Q: What is the target, and where does the binder sit?

A: The target is mannose-6-phosphate isomerase from Rhizobium. The site is a stretch of beta sheet and its neighboring loops, which a 94-residue minibinder meets with two helices and a short strand. All structures and binding effects here come from computation, not from measurement.

Q: The target sequence is: MLDIGDSHVVKHIVVNPGKRLSLQYHNHRSERWTAVSGHGIAEIDGTEHALQLGHTVDIPLKATHRVSCTGDKPLVFIEIQYGELLDENDIIRLSDDYNRV

The starting binder is: MEEEEEEEDEDETQKSFSRWLREHADDFVEAIREERRENGNLTKEDLRNLIMTFEAMLYVFTRSGKADEEAIEKLRKLIESLKEILREMEEEES

Folding the sequences together gives this model.
Amino acid sequence: MLDIGDSHVVKHIVVNPGKRLSLQYHNHRSERWTAVSGHGIAEIDGTEHALQLGHTVDIPLKATHRVSCTGDKPLVFIEIQYGELLDENDIIRLSDDYNRV
Amino acid sequence: MEEEEEEEDEDETQKSFSRWLREHADDFVEAIREERRENGNLTKEDLRNLIMTFEAMLYVFTRSGKADEEAIEKLRKLIESLKEILREMEEEES
Repeated sequence: MLDIGDSHVVKHIVVNPGKRLSLQYHNHRSERWTAVSGHGIAEIDGTEHALQLGHTVDIPLKATHRVSCTGDKPLVFIEIQYGELLDENDIIRLSDDYNRV
Repeated sequence: MEEEEEEEDEDETQKSFSRWLREHADDFVEAIREERRENGNLTKEDLRNLIMTFEAMLYVFTRSGKADEEAIEKLRKLIESLKEILREMEEEES
């Protein structure tokens, strides 16, 4: 059995084709995303990472992040949240379109 | 590209994953085996991360009190299959 530490929350997230989740960060948690189906791009502190079958990305504390589905099938990934005290209100959502030209 | 809002309902996320396990767990394992055979892109670290992720899910599901027994069994078998794949990869490197 894995030693999960102080507290963890685990979510199963689906992003539909042509869609993305809003840009955000957290003050008191870090996250790990593991893709199990589909194709996407994880933007973490402004850097793009491929997110596809079997790949995992880590999101450090306070790192800005969002994810986009880039393929024809839904992107399905599992998000693990790590922190000493996990709070659903610990989300700072940023404007998604600063400079649409 | 349009934005989606993430749903925050824990009960809905667990039901969604339970359905995924019942419908897709075996196909997922086969996709991992095929990707390893065809392209060699998956590393031992990728497999360790997959196993850790699914063991975390198993831990959460078994403590929730709302467990879908079929989904839990699929999850256990999925974890064992990934561990078998990792052992094969470790034997190849040793």

What does the binder edit K15Y do? K15, in the first helix, has no stable contact with the target.

A: Predicted binding is unchanged. The tyrosine finds no partner either, and the starting design remains the current lead.

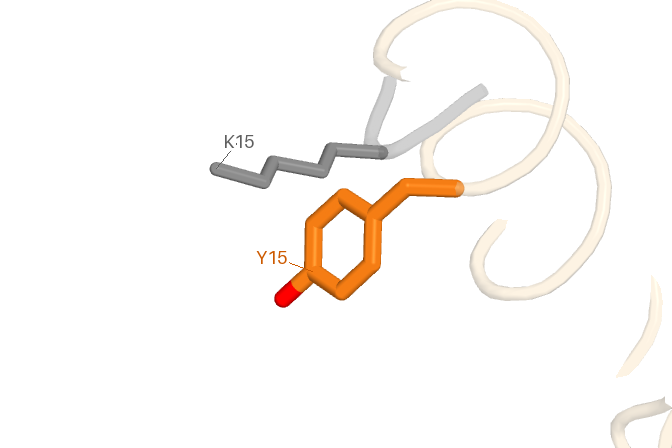
K15Y, with no target residue near enough to draw; close-ups show old side chains in gray, new ones in orange and target residues in blue. Here and below, any dashes link polar atoms that lie close in one sampled model; the text counts only contacts that most of the models share.

Q: What about E6A with E55A? Loop residue E6 lies near the like-charged target E79, while E55, in the second helix, makes no lasting contact.

A: The pair is computed to be neutral and is not kept. A6 only grazes target I13, V14 and L21, and A55 has no partner. Removing the repulsion appears insufficient.

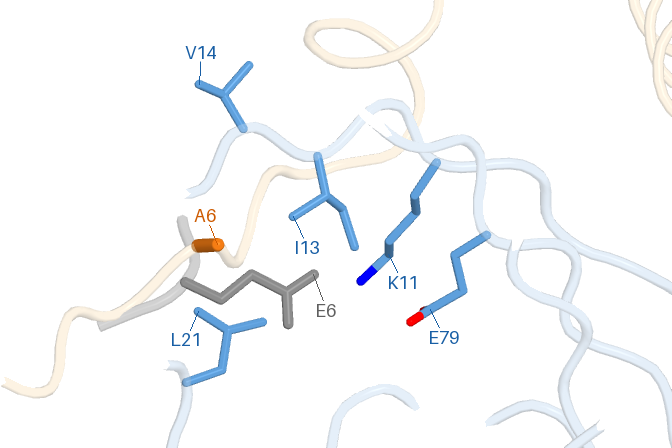
E6A, with target K11, I13, V14, L21 and E79.

Q: And I32K with L50S? I32, in the first helix, rests on target L53, and L50, in the second, on target G54.

A: This candidate is expected to reduce affinity greatly and is dropped. It has no reliable modelled placement. Losing two hydrophobic contacts is a plausible cause, though the edits cannot be judged separately.

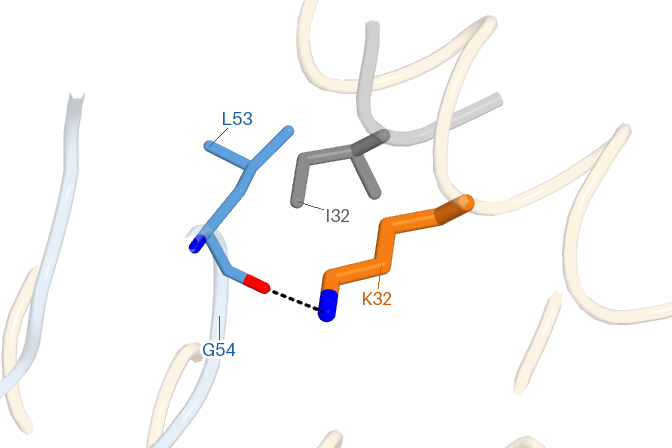
I32K, with target L53 and G54.

Q: How do E8R and D46L fare? Loop residue E8 forms a salt bridge with target K11, and D46, in the second helix, brushes target G54 and H55.

A: Predicted binding is reduced, so neither stays. R8 only skims target E88, while L46 settles against target G54 and binder L42 loses that contact. The broken salt bridge may contribute.

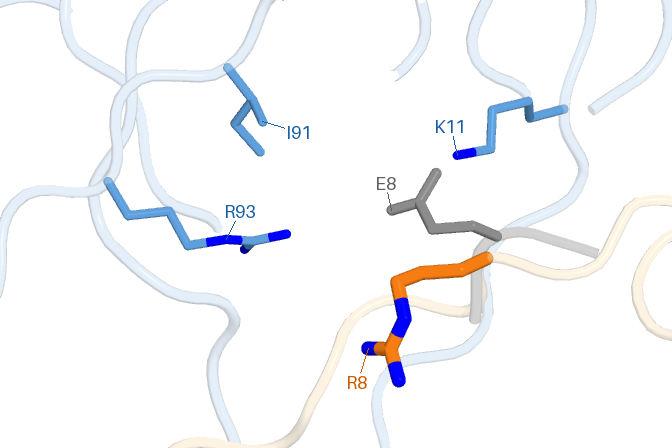
E8R, with target K11, I91 and R93.

Q: What of M1E with A56R? The terminal M1 lies against target G18, K19, R20 and S68, and A56, in the second helix, just reaches target I4 and I80.

A: No change in affinity is expected, and the current lead stands. E1 forms a salt bridge with target R20, while R56 hydrogen-bonds to target H8 and contacts target I80. Gains may offset the lost methionine packing.

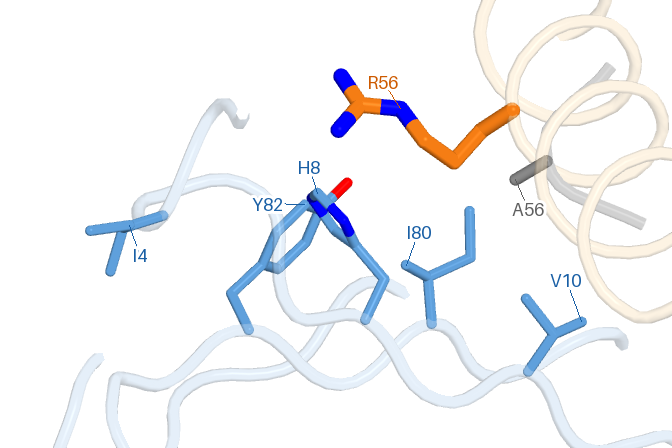
A56R, with target I4, H8, V10, I80 and Y82.

Q: And L50Y with D68S? L50 sits against target G54, and loop residue D68 has no regular partner.

A: This candidate is predicted to bind more tightly and becomes the current lead. Y50 covers target T34 and G54 and hydrogen-bonds to the backbone of target A35 and G54. Binder S68 makes no stable contact, so the tyrosine, combining a packing ring with a hydroxyl, is the likelier contributor, though neither edit appears alone.

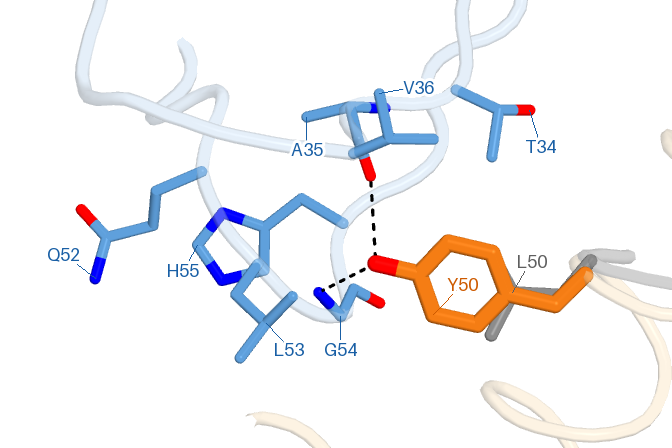
L50Y, with target T34, A35, V36, L53 and G54.

Q: What does K15Y do in this background, where K15 still has no target partner?

A: Here it is computed to be unfavorable and is left out. Y15 makes no lasting contact, and binder F54 loses its packing with target I78. The contacts offer no clear link between the two.

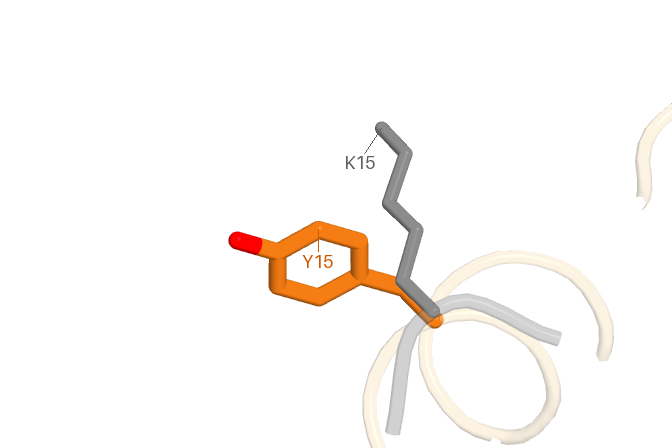
K15Y, with no target residue within drawing distance.

Q: What about T53Y? In the second helix, T53 hydrogen-bonds to target T34 and nestles among target T34, I78 and I80.

A: Predicted binding is sharply reduced, so threonine stays. No dependable bound arrangement emerges, probably because the ring is too large for a space that fits threonine closely.

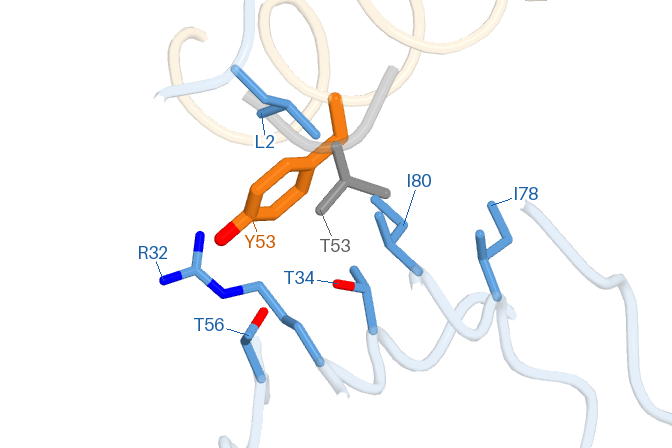
T53Y, with target L2, R32, T34, T56, I78 and I80.

Q: And L42G? This loop leucine now only grazes target G54.

A: The edit is expected to reduce affinity and is discarded. G42 has no stable contact. So small a loss explains little, although glycine might loosen the loop between the helices.

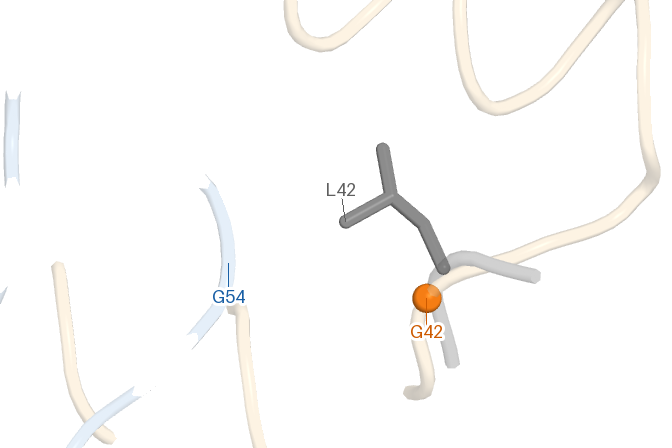
L42G, with target G54.

Q: How does S64K fare? S64, in the second helix, has no consistent target contact.

A: Predicted binding is improved, making this the current lead. K64 only brushes target H8, while the distant binder M1 regains packing with target G18, K19 and R20. The lysine's own contact hardly explains the result, so the effect may be indirect.

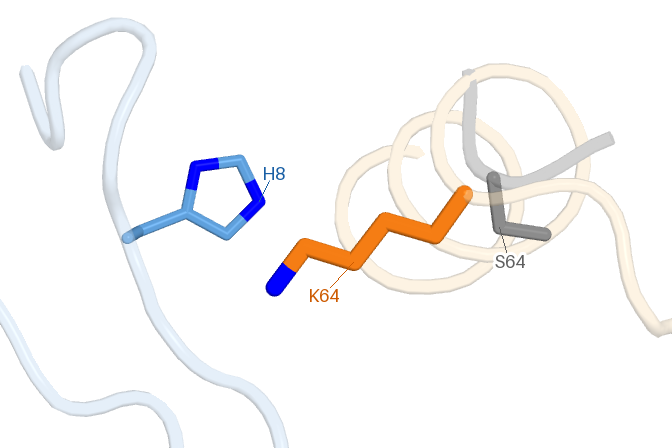
S64K, with target H8.

Q: What about E6Y with Y59R? E6 now lies against target L21, and Y59, in the second helix, against target D6 and H8.

A: Together they are expected to enhance affinity, and both enter the current lead. Y6 spreads over target K11, H12, I13 and L21 and hydrogen-bonds to the target H12 backbone. R59 forms a salt bridge with target D6, bonds to the target G5 backbone and leans on target H8. Binder E3 and R63 also gain polar contacts. Either the broad aromatic packing or the charge pairing could be responsible.

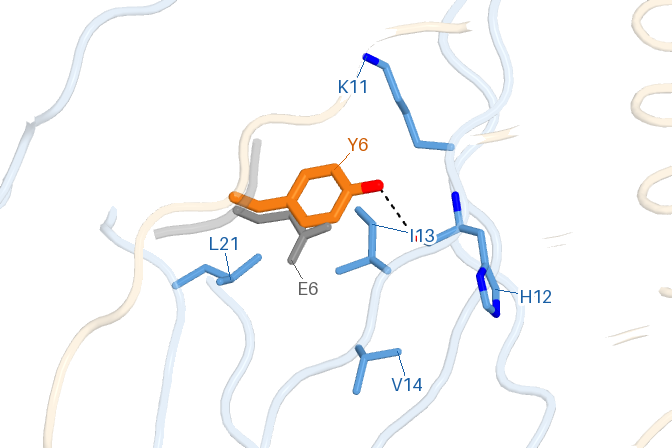
E6Y, with target K11, H12, I13, V14 and L21.

Q: And A31R with E35Q? Both old residues are in the first helix and scarcely reach target L53.

A: Predicted binding stays level, and neither is adopted. R31 skims target V36, S37 and L53, and Q35 still skims target L53, suggesting that both positions are peripheral.

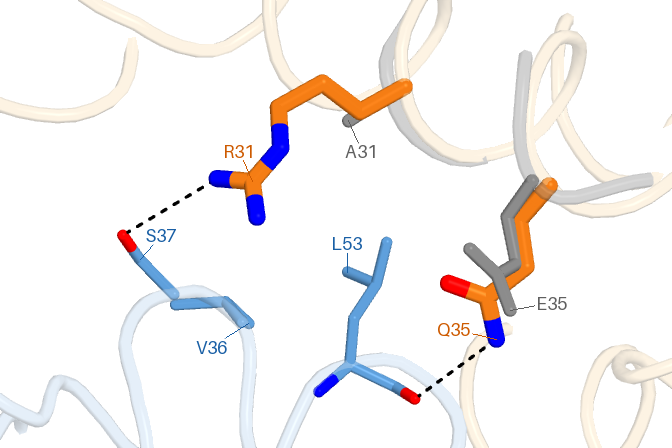
A31R and E35Q, with target V36, S37 and L53.

Q: What happens with Y6H and M57R? Y6 contacts target K11, H12, I13 and L21, and M57, in the second helix, rests on target V10 and I78.

A: The candidate is predicted to bind far more weakly and is rejected. H6 merely brushes target E88, and binder M1 loses several contacts. R57 still meets target V10, bonding to its backbone, but leaves target I78. Lost tyrosine packing and a charge on a hydrophobic patch may both matter.

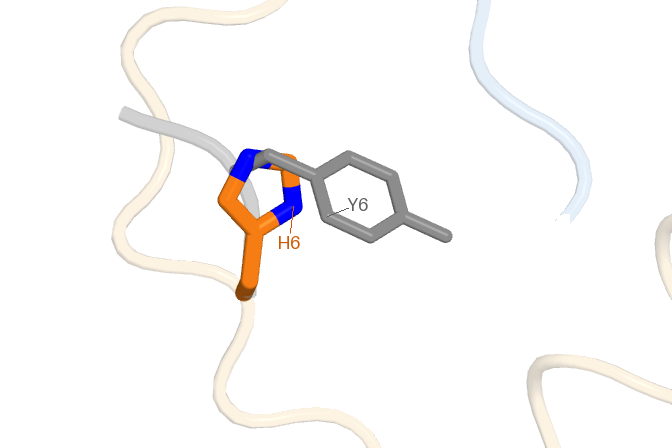
Y6H, with the old binder laid onto the new pose and no target residue near enough to draw.

Q: How about F17N with L42Q? F17, in the first helix, presses against target H12 and I78, while L42 lightly touches target G54.

A: The combination is computed to be neutral, so the current lead holds. N17 hydrogen-bonds to the backbone of target V10 and H12, Q42 grazes target L53, and binder F54 regains target I78. These gains may balance the missing ring and some contacts lost at the binder's N-terminus.

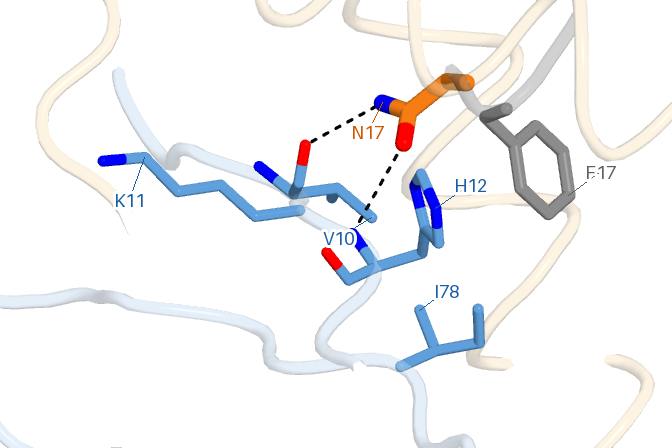
F17N, with target V10, K11, H12 and I78.

Q: And R59S? R59 has its salt bridge to target D6, its bond to target G5 and its packing with target H8.

A: Predicted binding is unchanged, and arginine is retained. S59 keeps only a faint contact with target H8. The arginine's interactions therefore seem dispensable, pointing to E6Y as the likely source of their joint gain.

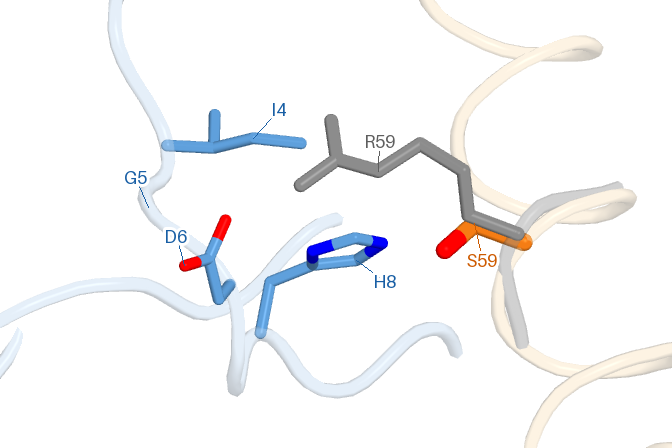
R59S, with target I4, G5, D6 and H8.

Q: What does A56S do? A56 now fits against target H8 and I80, and its backbone hydrogen-bonds to that histidine.

A: It is computed to be unfavorable, so alanine stays. S56 keeps both interactions with target H8 but loses target I80. Since the earlier arginine reaches that isoleucine and is tolerated alongside M1E, nonpolar contact may matter more here than small size.

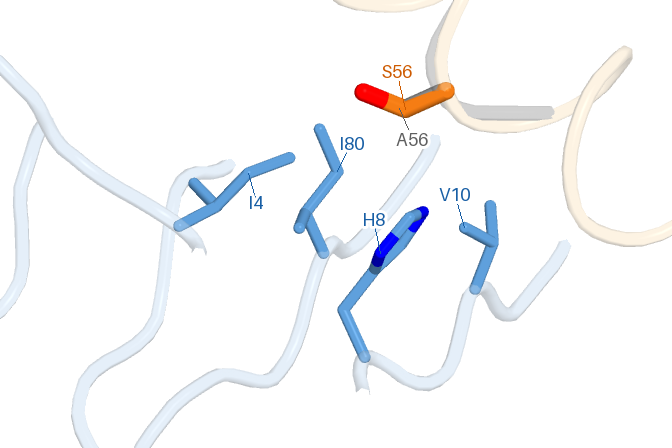
A56S, with target I4, H8, V10 and I80.

Q: What about M57F, given that M57 lies on target V10 and I78?

A: Affinity is expected to stay about the same, and methionine is kept. F57 preserves both contacts and adds target H12, while binder T13 gains a bond to that residue's backbone. The patch seems to accept either hydrophobic side chain.

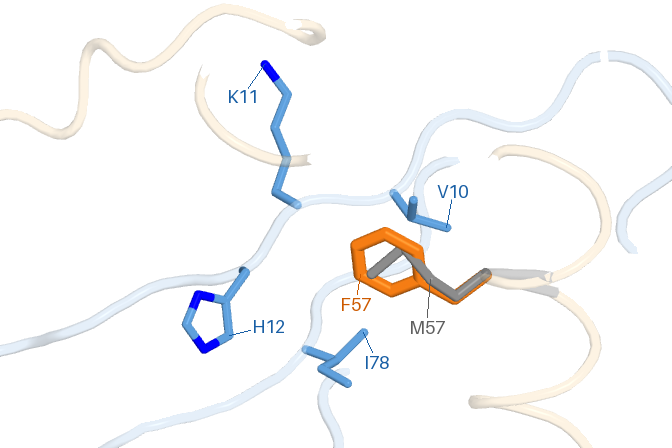
M57F, with target V10, K11, H12 and I78.

Q: Which design is best overall?

A: It carries E6Y, L50Y, Y59R, S64K and D68S. It is predicted to bind far more tightly than the start, and its interface is modelled with confidence. Its sequence is: MEEEEYEEDEDETQKSFSRWLREHADDFVEAIREERRENGNLTKEDLRNYIMTFEAMLRVFTRKGKASEEAIEKLRKLIESLKEILREMEEEES

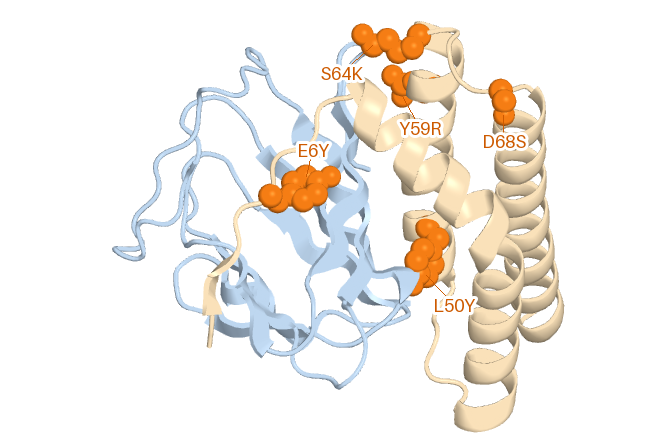
The final complex, with the target pale blue, the binder pale orange and side chains that differ from the start as orange spheres.

Q: What does this target want from a binder?

A: The predictions favor tyrosines at binder positions 6 and 50, each packing against the target while bonding to its backbone. They also favor a compact T53, nonpolar contact at 56, and methionine or phenylalanine at 57. K64 helps for unclear reasons. In the model, the binder's short strand pairs with target G18 and R20, while binder W20, F28 and I32 cover target V36 and L53. The salt bridge at binder position 59 appears optional.

The predictions disfavor a bulky ring at 53, serine at 56 and glycine at 42, and tyrosine at 15 is neutral at best. Judging from paired edits only, they also disfavor making 32 and 50 polar at the cost of packing, combining R8 with L46, or combining H6 with R57.